# Side-chain swaps in an antibody against a LysR-type helix-turn-helix protein

Our target was an HTH LysR-type domain-containing protein from unclassified Candidatus Hydrogenedentes, possibly just one domain of it: MHLKVSVRIIDSKGRRVFGDGIAELLMLVEETGTIASAARSMNMAYSKAWKIIRNFERALGKKALHCEKGGRKKGSAILTPDAKRLLKTFISTRKNCISFVKKSEKSLLAYFKR

Our starting binder was an antibody Fv: VH: EVQLVESGGGVVQPGGSLRLSCAVSGFTDSSGQMHWVRQAPGKGLDWVSLITILLDNKYYADSVKGRFTISRDSSKNSLYLQMNSLRTEDTALYYCAKLIIEYTDDKTIRSMIWGQGTMVTVSS VL: DIQMTQSPSSLSASVGDRVTITCRASQSVLYSLNWYQQKPGKAPKLLIYVASNLQSGVPSRFSGSGSGTDFTLTISSLQPEDFATYYCQQSYDMRRTFGPGTKVDIK

The site was mostly helical. It combined an acidic stretch at Glu24, Glu30 and Glu31, a nonpolar patch around Met27, Leu87 and Ile91, and basic side chains such as Arg40 and Lys73. Target residues carry no prefix here, while H: and L: mark the antibody's heavy and light chains, each numbered sequentially.

Every structure and outcome here came from computation, with no affinity measured. Each design was compared with the parent sequence, meaning the best one up to that point.

## H:Tyr103 to Lys

Swapping H:Tyr103 to Lys, in CDR-H3, brought a large predicted loss, so we kept the parent sequence. The tyrosine had rested against Met27, Glu30, Leu79, Lys84, Leu87 and Ile91. Lysine held on only to Lys84 and added a backbone hydrogen bond with Lys88, while nearby H:Thr108 lost its hold on Glu30. A flexible, charged side chain was probably a poor substitute for a broad ring on this largely nonpolar patch.

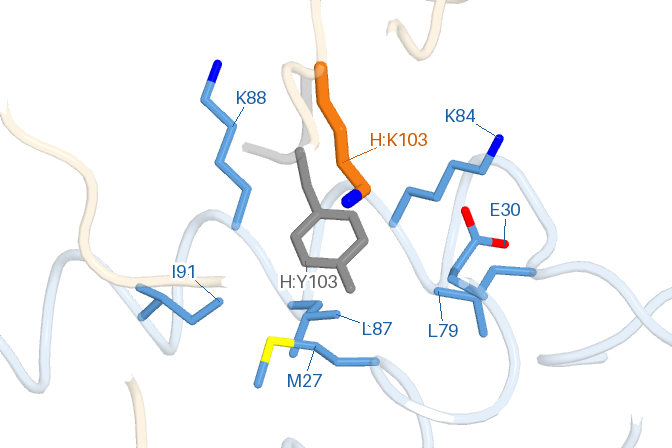
H:Tyr103 to Lys beside Met27, Leu79, Lys84, Leu87 and Ile91, with the old side chain gray, the new one orange and target residues blue. Here and below, any dashes link polar atoms that lie close in one sampled model; the text follows the consensus of the predictions, so the two can differ.

## H:Thr28 to Glu

In CDR-H1, H:Thr28 to Glu left predicted binding about the same and was not kept. Threonine had only grazed Lys95. Glutamate made a backbone hydrogen bond with it, but the opposite charges formed no salt bridge.

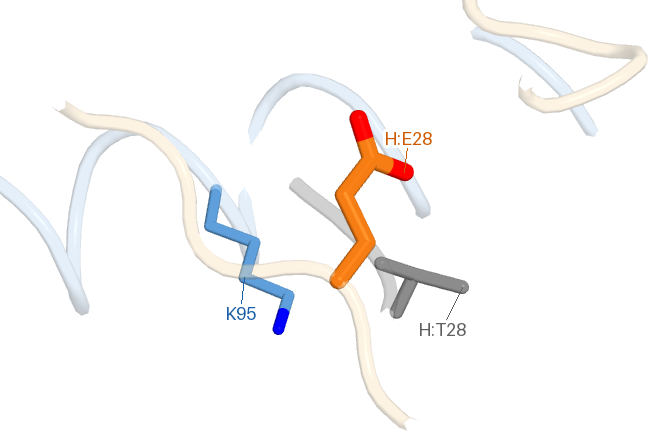
H:Thr28 to Glu near Lys95.

## H:Asn57 to Ser and H:Thr108 to Ser

With H:Asn57 to Ser in CDR-H2 and H:Thr108 to Ser in CDR-H3, the design was expected to be a stronger binder and became the parent sequence. H:Ser57 gave up a faint contact with Glu24. H:Ser108 kept the hydrogen bond to Glu30 but lost threonine's packing there and its bond to Lys84.

Elsewhere, H:Leu55 reached Gly21, and H:Asp105 gained a salt bridge with Lys88 and a backbone hydrogen bond with Arg85. Smaller side chains may have let the loops settle differently, but neither swap could be credited alone.

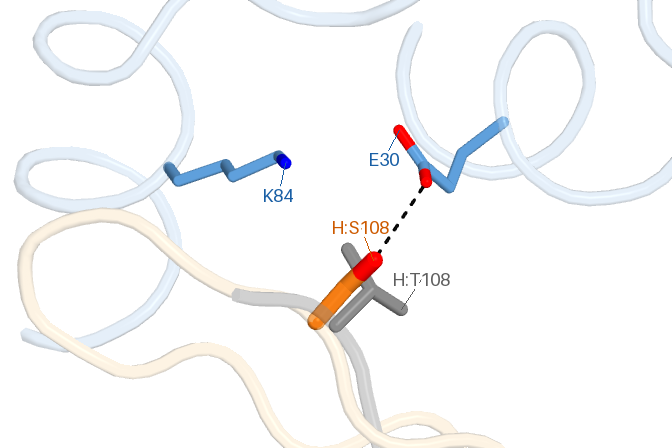
H:Thr108 to Ser beside Glu30 and Lys84.

## L:Ser32 to Ala

A predicted gain came from L:Ser32 to Ala in CDR-L1, and we carried it forward. Serine had hydrogen-bonded to the backbone of Thr32, whereas alanine simply nestled against that residue. L:Tyr31 also picked up Thr34, although H:Thr52 lost its packing on Glu24 and H:Tyr59 its bond to the Ser41 backbone. A methyl group may have suited this spot because a hydroxyl must shed water to bind, a cost its hydrogen bond does not always repay.

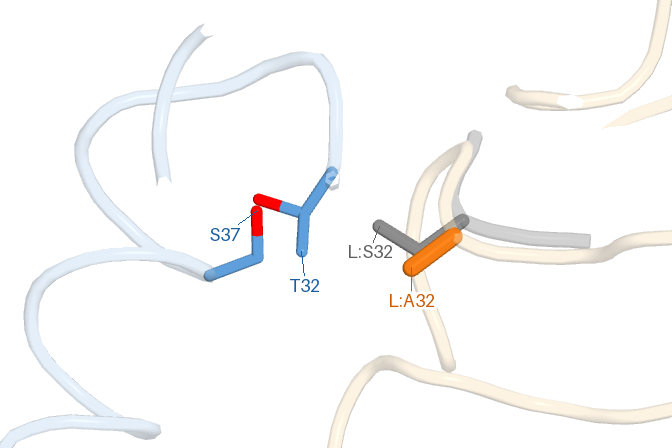
L:Ser32 to Ala beside Thr32 and Ser37.

## L:Ala51 to Ser

Changing L:Ala51 to Ser in CDR-L2 made no real predicted difference, and alanine stayed. Neither residue touched the target consistently, so the added hydroxyl had no evident partner there.

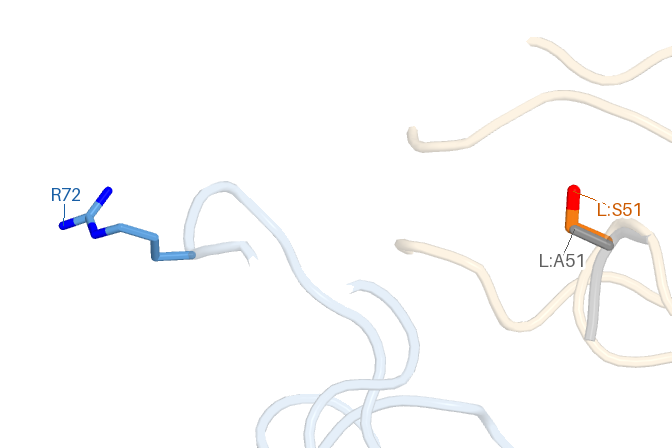
L:Ala51 to Ser, shown with Arg72.

## L:Asp93 to Glu

The design with L:Asp93 to Glu, in CDR-L3, was expected to bind much like the parent sequence, which we retained. The longer acid preserved the salt bridge with Arg40 and also lay against that side chain, while framework residue H:Ser75 met Lys102. Either length of acid apparently fitted.

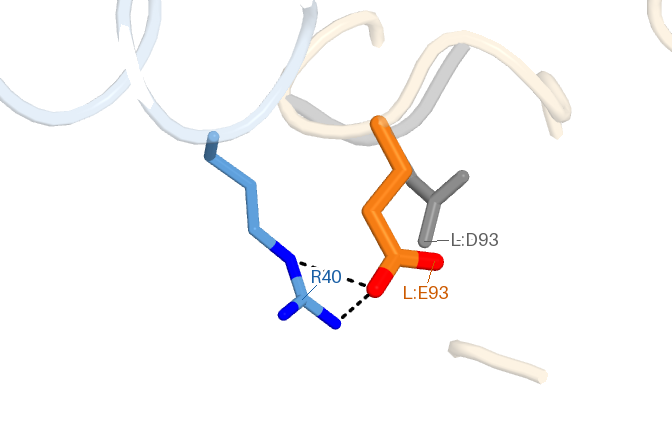
L:Asp93 to Glu beside Arg40.

## L:Ala32 to Pro

With L:Ala32 to Pro, we had a design expected to be a weaker binder, and we set it aside. Proline sat against Thr32 just as alanine had. H:Tyr59 even regained its bond to the Ser41 backbone, and L:Tyr92 made a backbone hydrogen bond with Ser37. These contacts did not explain the loss, though proline's rigid ring may have strained the loop.

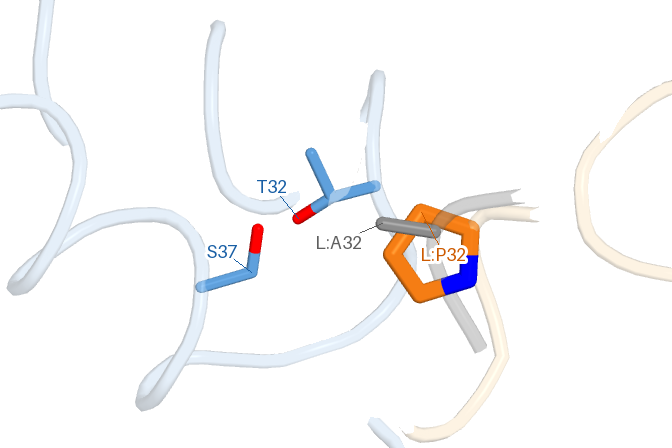
L:Ala32 to Pro beside Thr32 and Ser37.

## H:Gln33 to Glu and L:Ala32 to Ser

Pairing H:Gln33 to Glu in CDR-H1 with L:Ala32 to Ser produced a predicted loss, and neither was kept. Glutamine had hydrogen-bonded to Glu31, but glutamate placed a negative charge beside that acid. The restored serine bonded to Ser37 and the Thr32 backbone, and H:Thr52 and H:Tyr59 recovered bonds to Glu24 and the Ser41 backbone. Repulsion was a plausible cause, but serine had already fared worse than alanine, so the blame could not be assigned to glutamate alone.

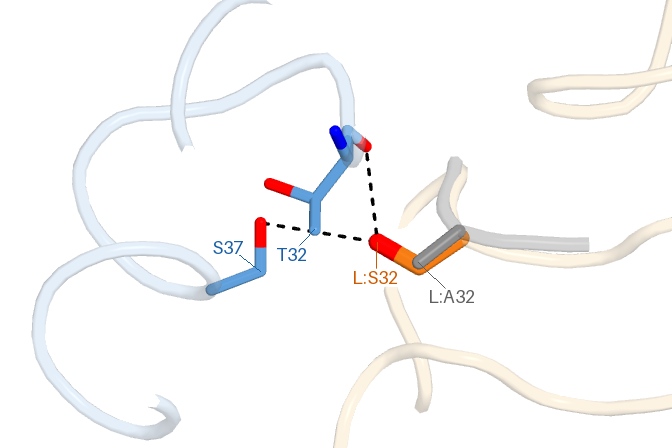
L:Ala32 to Ser beside Thr32 and Ser37.

## L:Asp93 to Asn

Predicted binding held roughly level with L:Asp93 to Asn, so the parent sequence stood. The neutral amide lost the salt bridge and merely brushed Arg40 and Ser41, while H:Asp105 lost its links to Arg85 and Lys88. Taken with the glutamate result, this suggested that the Arg40 salt bridge contributed little overall.

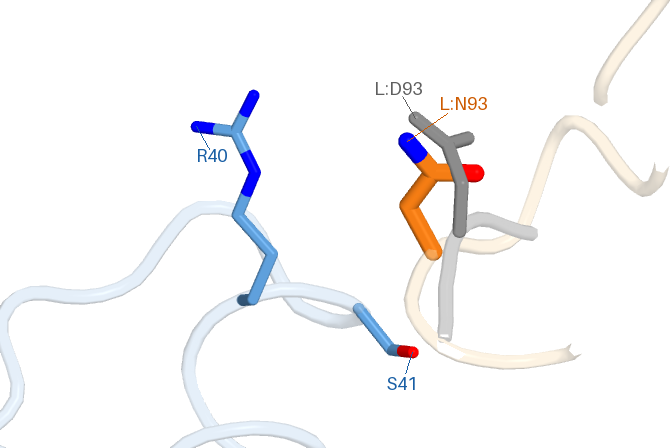
L:Asp93 to Asn near Arg40 and Ser41.

## H:Gly32 to Leu

Swapping H:Gly32 to Leu in CDR-H1 gave a predicted gain and a new parent sequence. Glycine had scarcely reached Met27, whereas leucine pressed against both Met27 and Glu31. Its neighbor H:Ser31 let go of Met27 and Ile91, but H:Thr52 regained packing and a hydrogen bond at Glu24, and H:Ser75 met Lys102. Leucine probably filled empty space, covering the methionine and the hydrocarbon part of the glutamate.

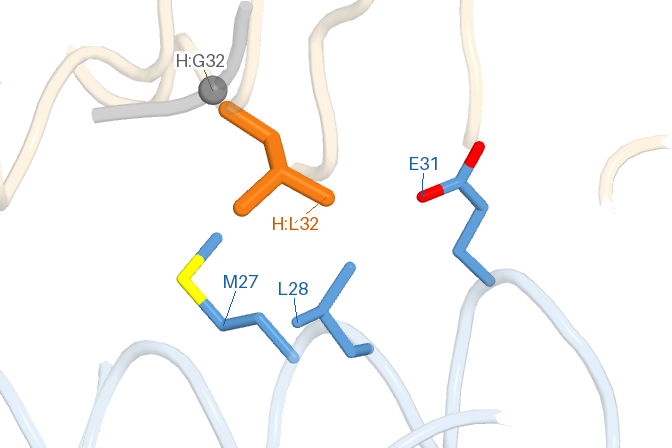
H:Gly32 to Leu beside Met27, Leu28 and Glu31.

## H:Leu54 to Phe

In CDR-H2, H:Leu54 to Phe was neither a predicted gain nor a loss, and leucine stayed. Leucine had contacted Ala23, Glu24 and Arg94, with a backbone hydrogen bond to the arginine. Phenylalanine kept all of this and extended to Asp20, Met27, Phe90 and Ile91. The contacts did not reveal why that wider reach brought no benefit.

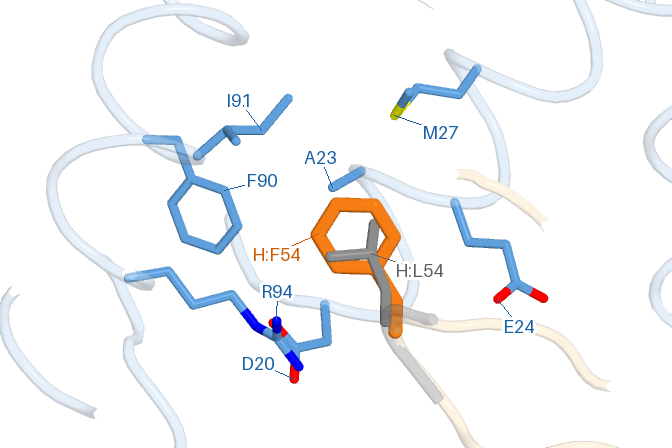
H:Leu54 to Phe among Asp20, Ala23, Glu24, Met27, Phe90, Ile91 and Arg94.

## H:Ser30 to Gly and L:Ser91 to Thr

Together, H:Ser30 to Gly in CDR-H1 and L:Ser91 to Thr in CDR-L3 left the prediction essentially unchanged and were not adopted. Before and after, the heavy-chain residue only skimmed Met27 and Ile91, and the light-chain residue Glu31, Thr32 and Ser41. Neither position seemed closely engaged.

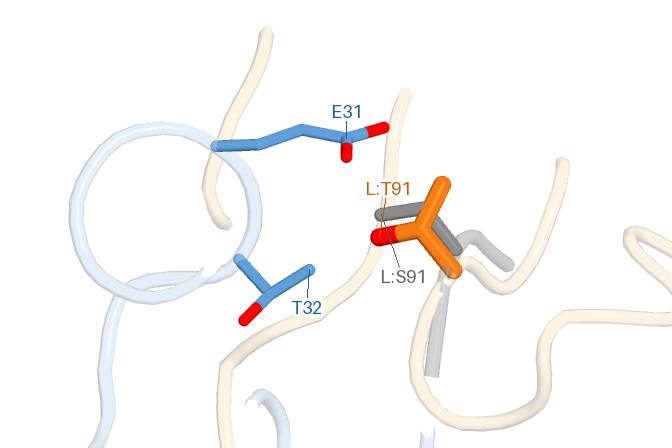
L:Ser91 to Thr near Glu31 and Thr32.

## H:Ser30 to Val and H:Arg110 to Tyr

Combining H:Ser30 to Val with H:Arg110 to Tyr, in CDR-H3, gave a design expected to bind about as well as the parent sequence, which remained in place. Valine turned a glancing contact with Ile91 into packing. Arginine had bonded to the backbone at Glu30 and Glu31; tyrosine bonded to it at Met27 and Glu31 and lay against both glutamates.

H:Leu54 gained Asp20 and Met27, and H:Asp29 a backbone bond with Lys95, but H:Tyr103 lost Met27 and Ile91. These shifts may have cancelled out.

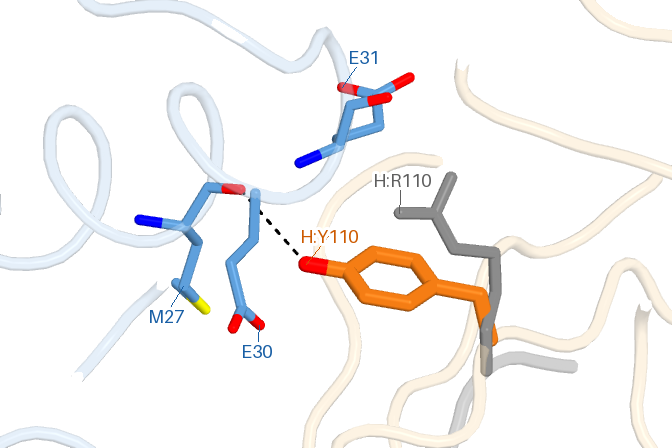
H:Arg110 to Tyr beside Met27, Glu30 and Glu31.

## L:Leu30 to Ile

No clear predicted change followed L:Leu30 to Ile in CDR-L1, and we kept leucine. It had leaned on Thr34, while isoleucine, which branches closer to the backbone, only brushed Thr34, Ala36 and Ser37. That packing seemed dispensable.

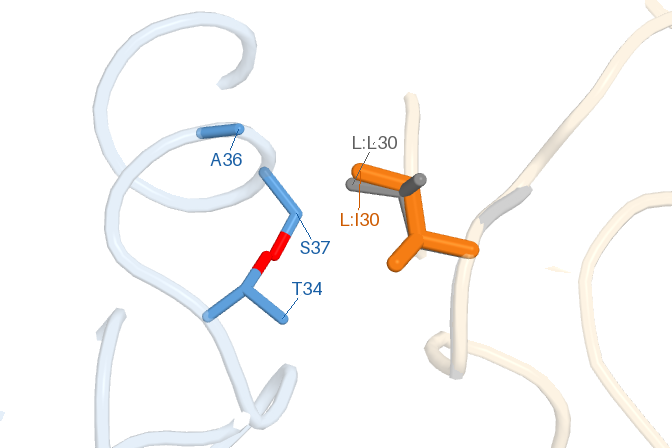
L:Leu30 to Ile near Thr34, Ala36 and Ser37.

## L:Leu30 to Met

The swap of L:Leu30 to Met also left expected binding near that of the parent sequence and was dropped. The longer, flexible side chain kept Thr34 and added Ala36. With leucine, isoleucine and methionine faring alike, this position appeared tolerant of nonpolar shape.

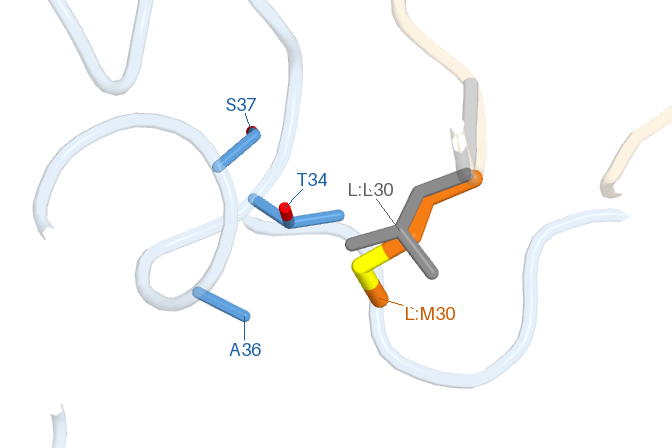
L:Leu30 to Met near Thr34, Ala36 and Ser37.

## What the predictions favored

The best design carried H:Gly32 to Leu, H:Asn57 to Ser, H:Thr108 to Ser and L:Ser32 to Ala. It was expected to be a much stronger binder than the start, and its interface was modelled with confidence.

Its sequence was: VH: EVQLVESGGGVVQPGGSLRLSCAVSGFTDSSLQMHWVRQAPGKGLDWVSLITILLDSKYYADSVKGRFTISRDSSKNSLYLQMNSLRTEDTALYYCAKLIIEYTDDKSIRSMIWGQGTMVTVSS VL: DIQMTQSPSSLSASVGDRVTITCRASQSVLYALNWYQQKPGKAPKLLIYVASNLQSGVPSRFSGSGSGTDFTLTISSLQPEDFATYYCQQSYDMRRTFGPGTKVDIK

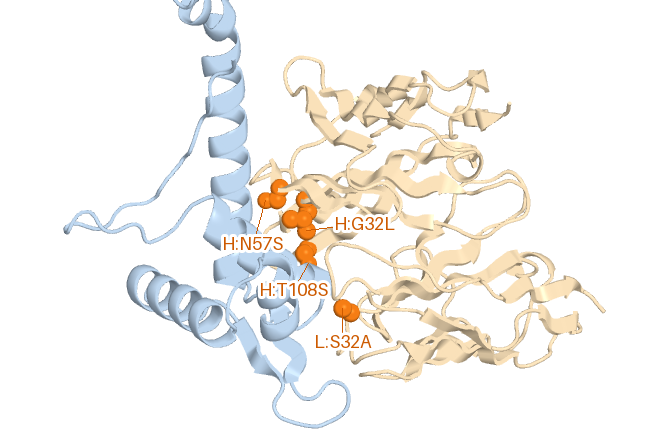
The final complex, with the target pale blue, the binder pale orange and side chains that differ from the start as orange spheres.

The predictions favored covering the nonpolar surface around Met27, with an aromatic tyrosine at H:103 and leucine at H:32. They preferred a small alanine at L:32 against Thr32, and serines at H:57 and H:108, tested only as a pair.

Around these, H:Gln33, H:Arg110 and L:Arg96 offered hydrogen bonds or positive charge to the Glu31 region, and H:Thr52 and H:Ser108 offered hydroxyls to Glu24 and Glu30. L:Tyr31, L:Ser52 and L:Asn53 engaged Lys73, though they were never varied. Extra contacts at H:54, L:30 and L:93 brought no predicted benefit.

The choices to avoid, by these predictions, were lysine at H:103 above all, then proline or serine at L:32 and, less certainly, an acid at H:33 facing Glu31.